The target is a DUF458 domain-containing protein from Bacillota.

Target sequence: MNFNDVTNEIINFVSKYPNSRYKLAIGSDSQVKVGYTVYISAIIIHRIGKGAKGFVTKKIVPREINNLREKIFIEASMTHKIASMFTLDFFEDVMDIIIPNIKKGADFKYEIHVDIGNNGETRKYIKEVAGYFAGLGFETKIKPEAYAASSYANKYTK

Starting binder: MEELLEIIREIFEKAKELGLKELQRLYYIFLKKLIANGVRIDESDEDEFRYYRRRIREEIREKEEEER

Every structure and every effect on binding described here comes from computation, not from experiment.

Q: The binder's Leu34, in helix 2, only grazes the target's Met95. What happens with glutamine in its place?

A: The design is a far poorer predicted binder, with no reliable placement on the target. So light a contact hardly explains this, though leucine may also support the binder's fold.

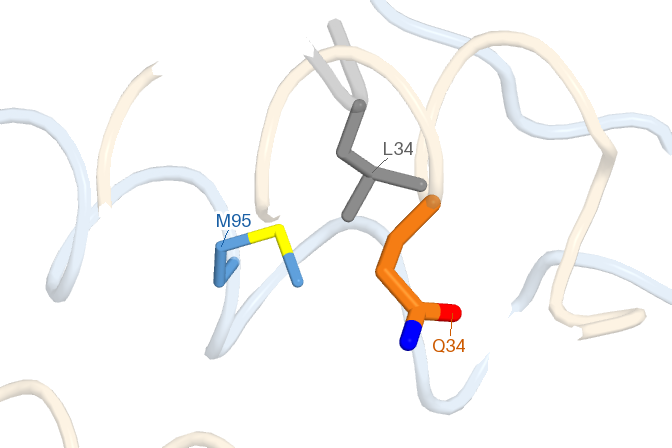
Glutamine in place of Leu34 near the target's Met95, with the old side chain gray, the new one orange and target residues blue. Each close-up shows one of several predicted models, with close polar atoms joined by dashes; the text counts only contacts that most of the models share.

Q: The binder's loop residue Val39 rests against the target's Met95 and Ile98, and its backbone hydrogen-bonds to Asp107. What about glycine here?

A: Predicted binding is far poorer, and the docking becomes uncertain. Glycine probably leaves a hydrophobic space empty and loosens the loop.

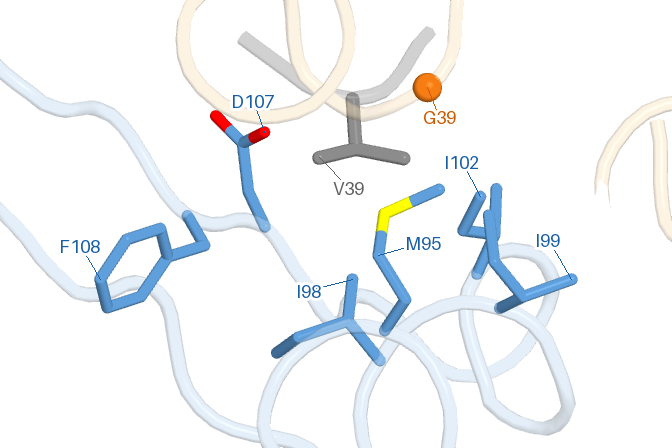
Glycine in place of Val39, with the target's Met95, Ile98 and Asp107.

Q: Lys33, in the binder's helix 2, has no lasting contact with the target. What does arginine in its place do?

A: Predicted binding is about the same. Arginine also stays unengaged, and a new salt bridge from the binder's Arg40 to the target's Asp107 brings no evident benefit.

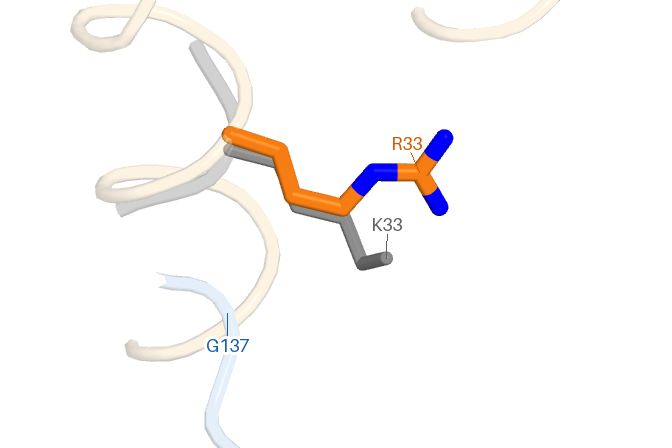
Arginine in place of Lys33, near the target's Gly137.

Q: The binder's Tyr28, in helix 2, lies against the target's Leu88 and Phe91 and hydrogen-bonds to the Phe86 backbone. How does tryptophan fare in its place?

A: It makes an equally good predicted binder. The hydrogen bond goes, but the ring still meets Leu88 and Phe91, suggesting that this packing matters more.

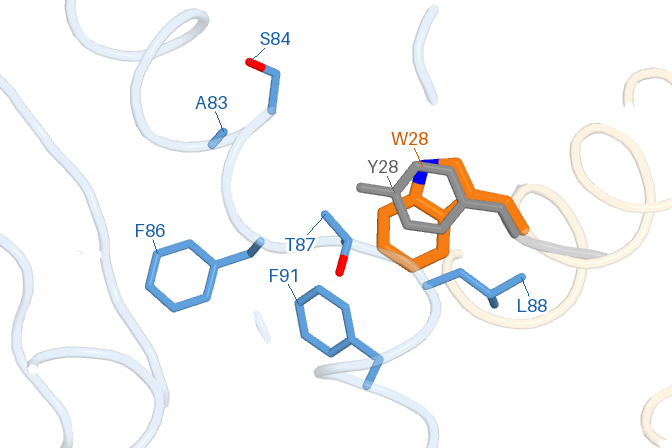
Tryptophan in place of Tyr28, with the target's Phe86, Leu88 and Phe91.

Q: What about serine in place of the binder's Leu31, which leans on the target's Glu92 from helix 2?

A: This is a poorer predicted binder. Serine touches the target's Met95 instead, and the binder's Arg53 loses its salt bridge to Glu92. A small polar group probably covers this largely hydrophobic surface less well.

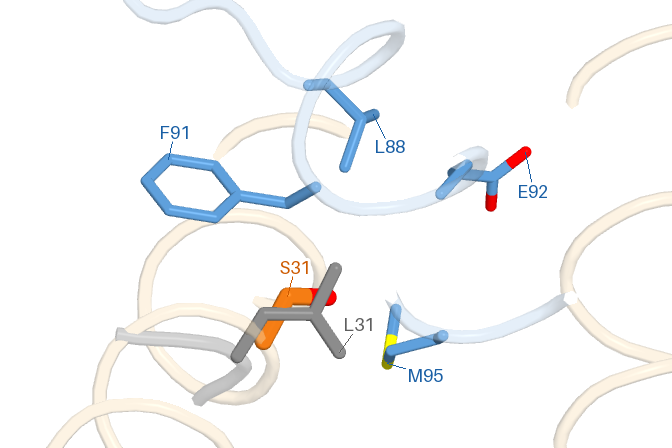
Serine in place of Leu31, with the target's Leu88, Phe91, Glu92 and Met95.

Q: The binder's Lys32, in helix 2, touches the target's Gly137 and Phe138 and hydrogen-bonds to the Leu136 backbone. What follows from tyrosine in its place?

A: A better predicted binder results, and it becomes the working design. Tyrosine settles against the target's Phe91, Tyr110 and Phe138 and hydrogen-bonds to the Glu139 backbone. These aromatic neighbours likely suit a ring better than a flexible, charged chain.

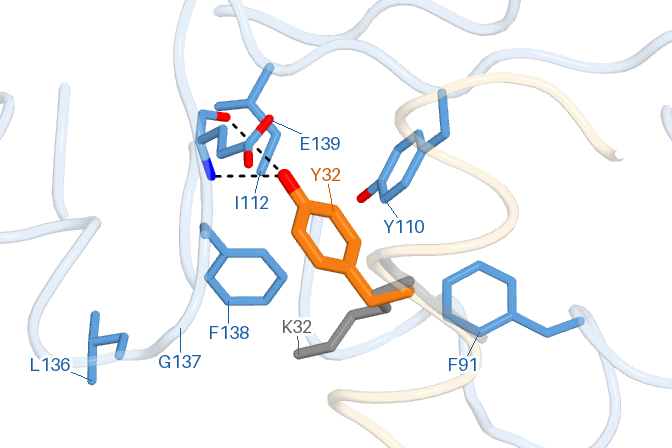
Tyrosine in place of Lys32, with the target's Phe91, Tyr110, Phe138 and Glu139.

Q: With Tyr32 present, the binder's Leu31 contacts the target's Leu88, Phe91, Glu92 and Met95. What does serine in place of Leu31 do now?

A: The design is a far poorer predicted binder and finds no dependable position. Leucine has broader hydrophobic contact here, which may make its removal costlier than before.

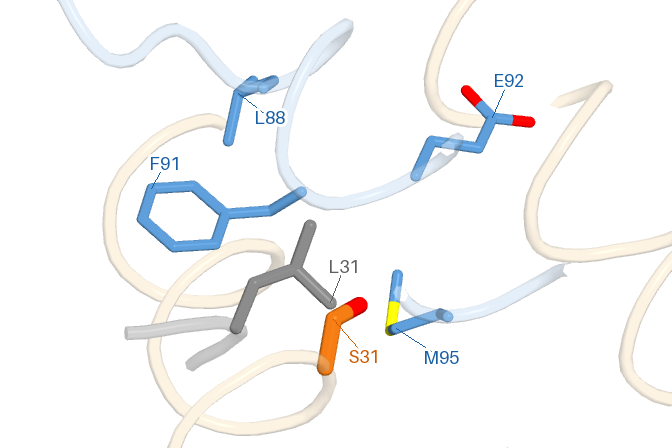
Serine in place of Leu31 in the Tyr32 design, with the target's Leu88, Phe91, Glu92 and Met95.

Q: The binder's Tyr27, in helix 2, touches the target's Leu88 and hydrogen-bonds to Glu92. What about asparagine in its place?

A: Predicted binding is far poorer, and the arrangement of the complex is unclear. Asparagine can form hydrogen bonds, but is probably too short to reach Glu92 while covering Leu88.

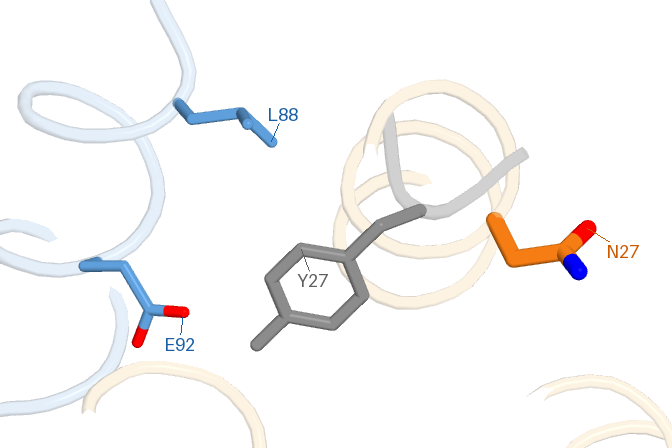
Asparagine in place of Tyr27, laid onto the earlier design's pose beside the target's Leu88 and Glu92.

Q: The binder's Ile35, in helix 2, meets the target's Phe91, Phe108 and Tyr110, sharing a backbone hydrogen bond with Tyr110. How does alanine compare?

A: Alanine gives a better predicted binder and joins Tyr32 in the working design. It keeps the backbone bond and still touches Phe91 and Phe108, while the binder's Leu34 and Val39 gain contact with the target's Met95. The smaller side chain may let the helix sit more snugly.

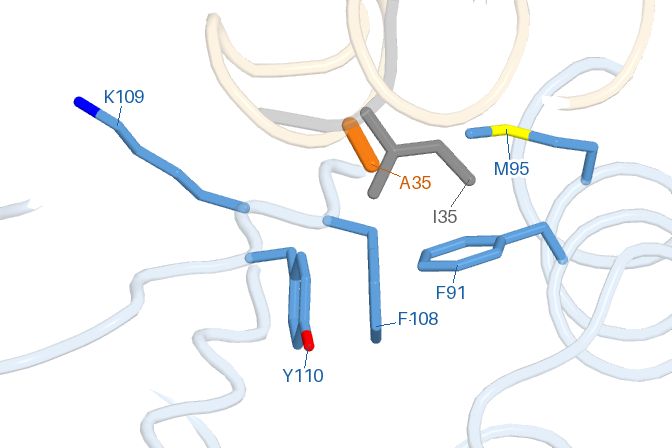
Alanine in place of Ile35, with the target's Phe91, Phe108 and Tyr110.

Q: The binder's Val39 now sits among the target's Met95, Ile98, Ile102 and Phe108, still bonded to Asp107. What happens with leucine in its place?

A: The design is a poorer predicted binder. Leucine keeps the backbone bond and most neighbours, but trades Ile102 for contact with Asp107. The space seems shaped for compact valine.

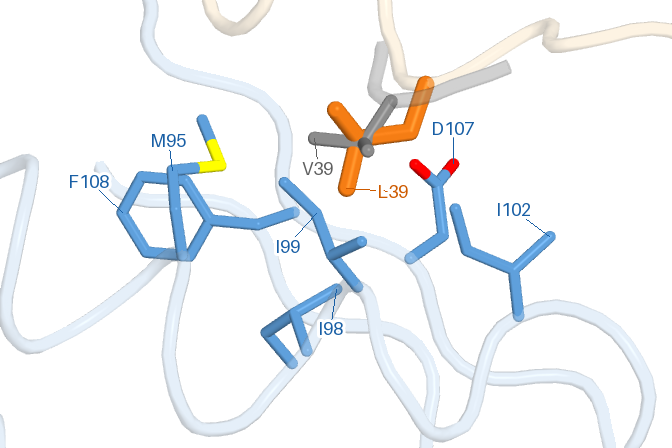
Leucine in place of Val39, with the target's Met95, Ile98, Ile102, Asp107 and Phe108.

Q: What about histidine in place of the binder's Asn37, which just brushes the target's Lys109 from helix 2?

A: Predicted binding is poorer. Histidine is equally peripheral, and the binder's Glu43 stops resting against the target's Lys103. These small differences offer no clear explanation.

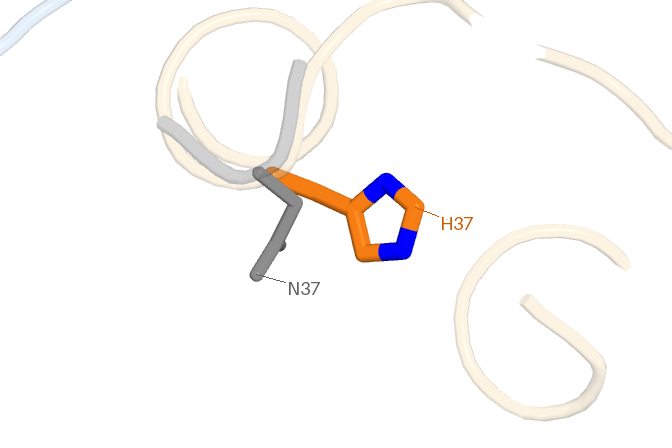
Histidine in place of Asn37, with no target residue close enough to be drawn.

Q: The binder's Ala36, in helix 2, lightly touches the target's Lys109 and Tyr110. What does glutamine in its place do?

A: It yields a poorer predicted binder. Glutamine reaches the target's Glu139, but the binder's Tyr32 loses its hydrogen bond to that residue's backbone. The longer side chain may disturb the tyrosine's seating.

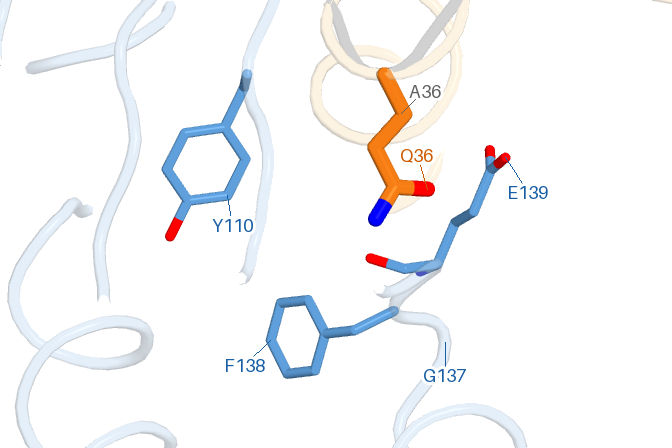
Glutamine in place of Ala36, with the target's Tyr110, Phe138 and Glu139.

Q: In the working design, the binder's Arg50, in helix 3, has no persistent target contact. How does glutamine fare in its place?

A: This is a better predicted binder, so the mutation is carried forward. Gln50 and the binder's Glu46 both come to rest on the target's Ile99, although Glu46 loses its salt bridge to Lys103. A shorter, neutral side chain may lie more comfortably beside the hydrophobic isoleucine.

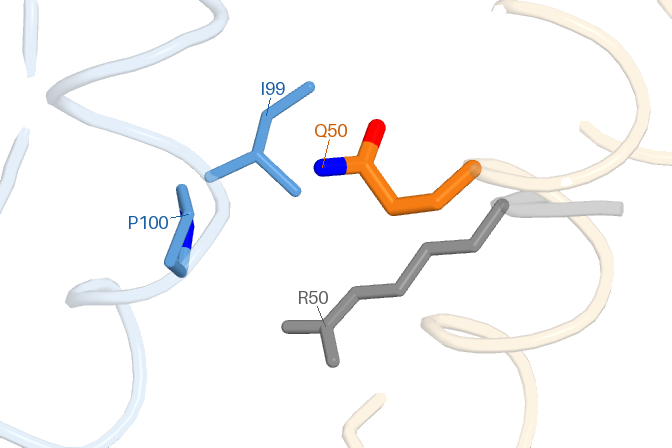
Glutamine in place of Arg50, with the target's Ile99 and Pro100.

Q: What about phenylalanine in place of the binder's Val39, which touches the target's Met95, Ile98 and Phe108 and bonds to Asp107?

A: The design is a far poorer predicted binder. The ring keeps those contacts and adds the target's Val94, but the binder's Ala35 loses Phe108. Together with glycine and leucine, this suggests a space that needs filling yet tolerates little extra bulk.

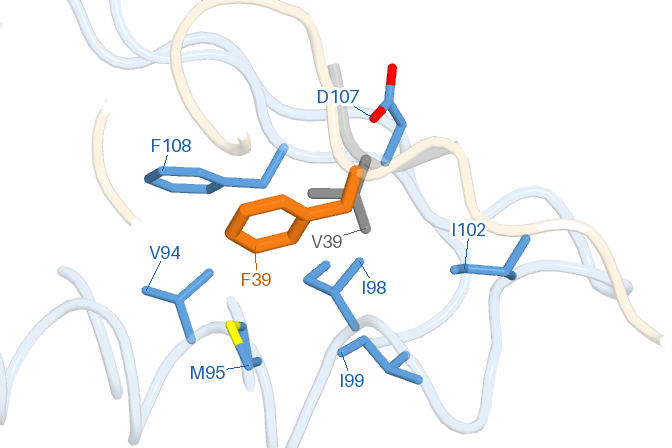
Phenylalanine in place of Val39, with the target's Val94, Met95, Ile98 and Phe108.

Q: The binder's Glu43, in helix 3, lies against the target's Lys103 and forms a salt bridge with it. What happens with glutamine in its place?

A: Predicted binding is essentially unchanged. Glutamine only skims the lysine, so the salt bridge probably contributes little, as is common for charge pairs exposed to water.

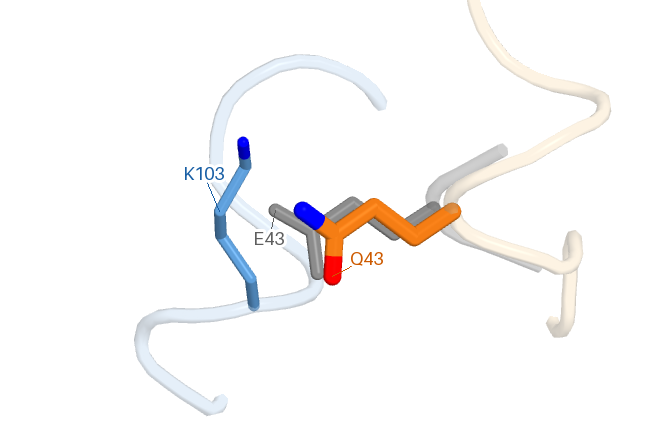
Glutamine in place of Glu43, with the target's Lys103.

Q: The binder's Tyr28 now covers the target's Thr87, Leu88 and Phe91. How does leucine compare?

A: Leucine makes a poorer predicted binder. It keeps Leu88 and Phe91 but misses Thr87, and the binder's Tyr32 loses its bond to the target's Glu139. Since tryptophan was tolerated, a broad ring seems to matter here.

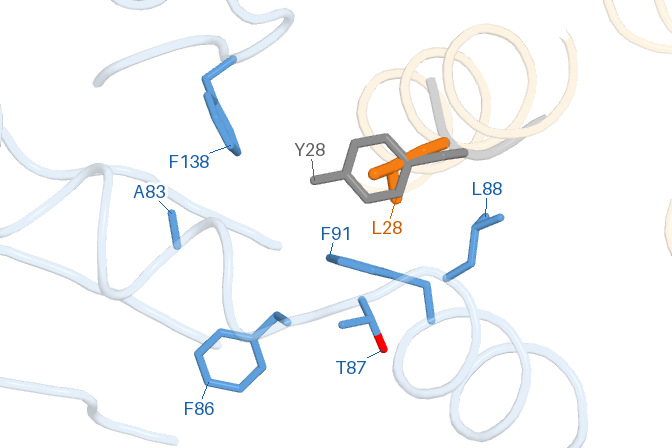
Leucine in place of Tyr28, with the target's Thr87, Leu88 and Phe91.

Q: What about tryptophan in place of the binder's Tyr27, which touches the target's Leu88 and Glu92 and hydrogen-bonds to the latter?

A: It is neither a better nor a poorer predicted binder, and tyrosine stays. Tryptophan retains both the Leu88 contact and the hydrogen bond. Unlike asparagine, either ring apparently has the reach for both jobs.

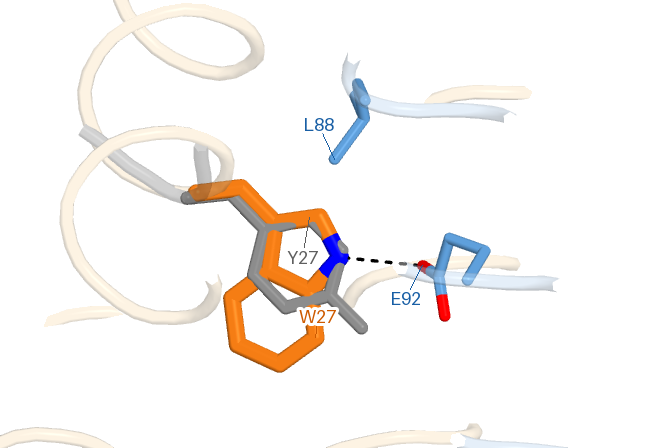
Tryptophan in place of Tyr27, with the target's Leu88 and Glu92.

The best design overall carries tyrosine in place of Lys32, alanine in place of Ile35 and glutamine in place of Arg50. It is a far better predicted binder than the start, with a confidently modelled interface.

Final binder: MEELLEIIREIFEKAKELGLKELQRLYYIFLYKLAANGVRIDESDEDEFQYYRRRIREEIREKEEEER

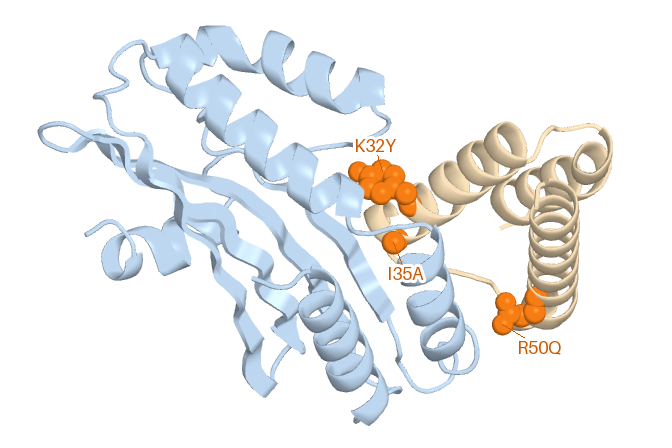
The final complex, with the target pale blue, the binder pale orange and the side chains that differ from the start as orange spheres.

The predictions favor a binder that covers the target's hydrophobic surface around Leu88, Phe91, Met95 and Phe108 with side chains of well-matched size. On the binder, that means aromatic rings at 27 and 28, with the one at 27 able to hydrogen-bond to the target's Glu92. It also means leucines at 31 and 34, and tyrosine at 32 among the target's aromatic residues. Alanine at 35 and valine at 39 suit the spots where the binder's backbone bonds to the target's Tyr110 and Asp107.

In the binder's helix 3, neutral glutamine at 50 is favored beside the target's Ile99. The binder's Arg53 and Arg57 pair with the target's Glu92 and Asp96, though neither was mutated, while the charge at binder position 43 appears dispensable.

The predictions argue against asparagine at 27, leucine at 28, polar replacements at 31 or 34, larger residues at 36 or 37, and either removing or enlarging the side chain at 39.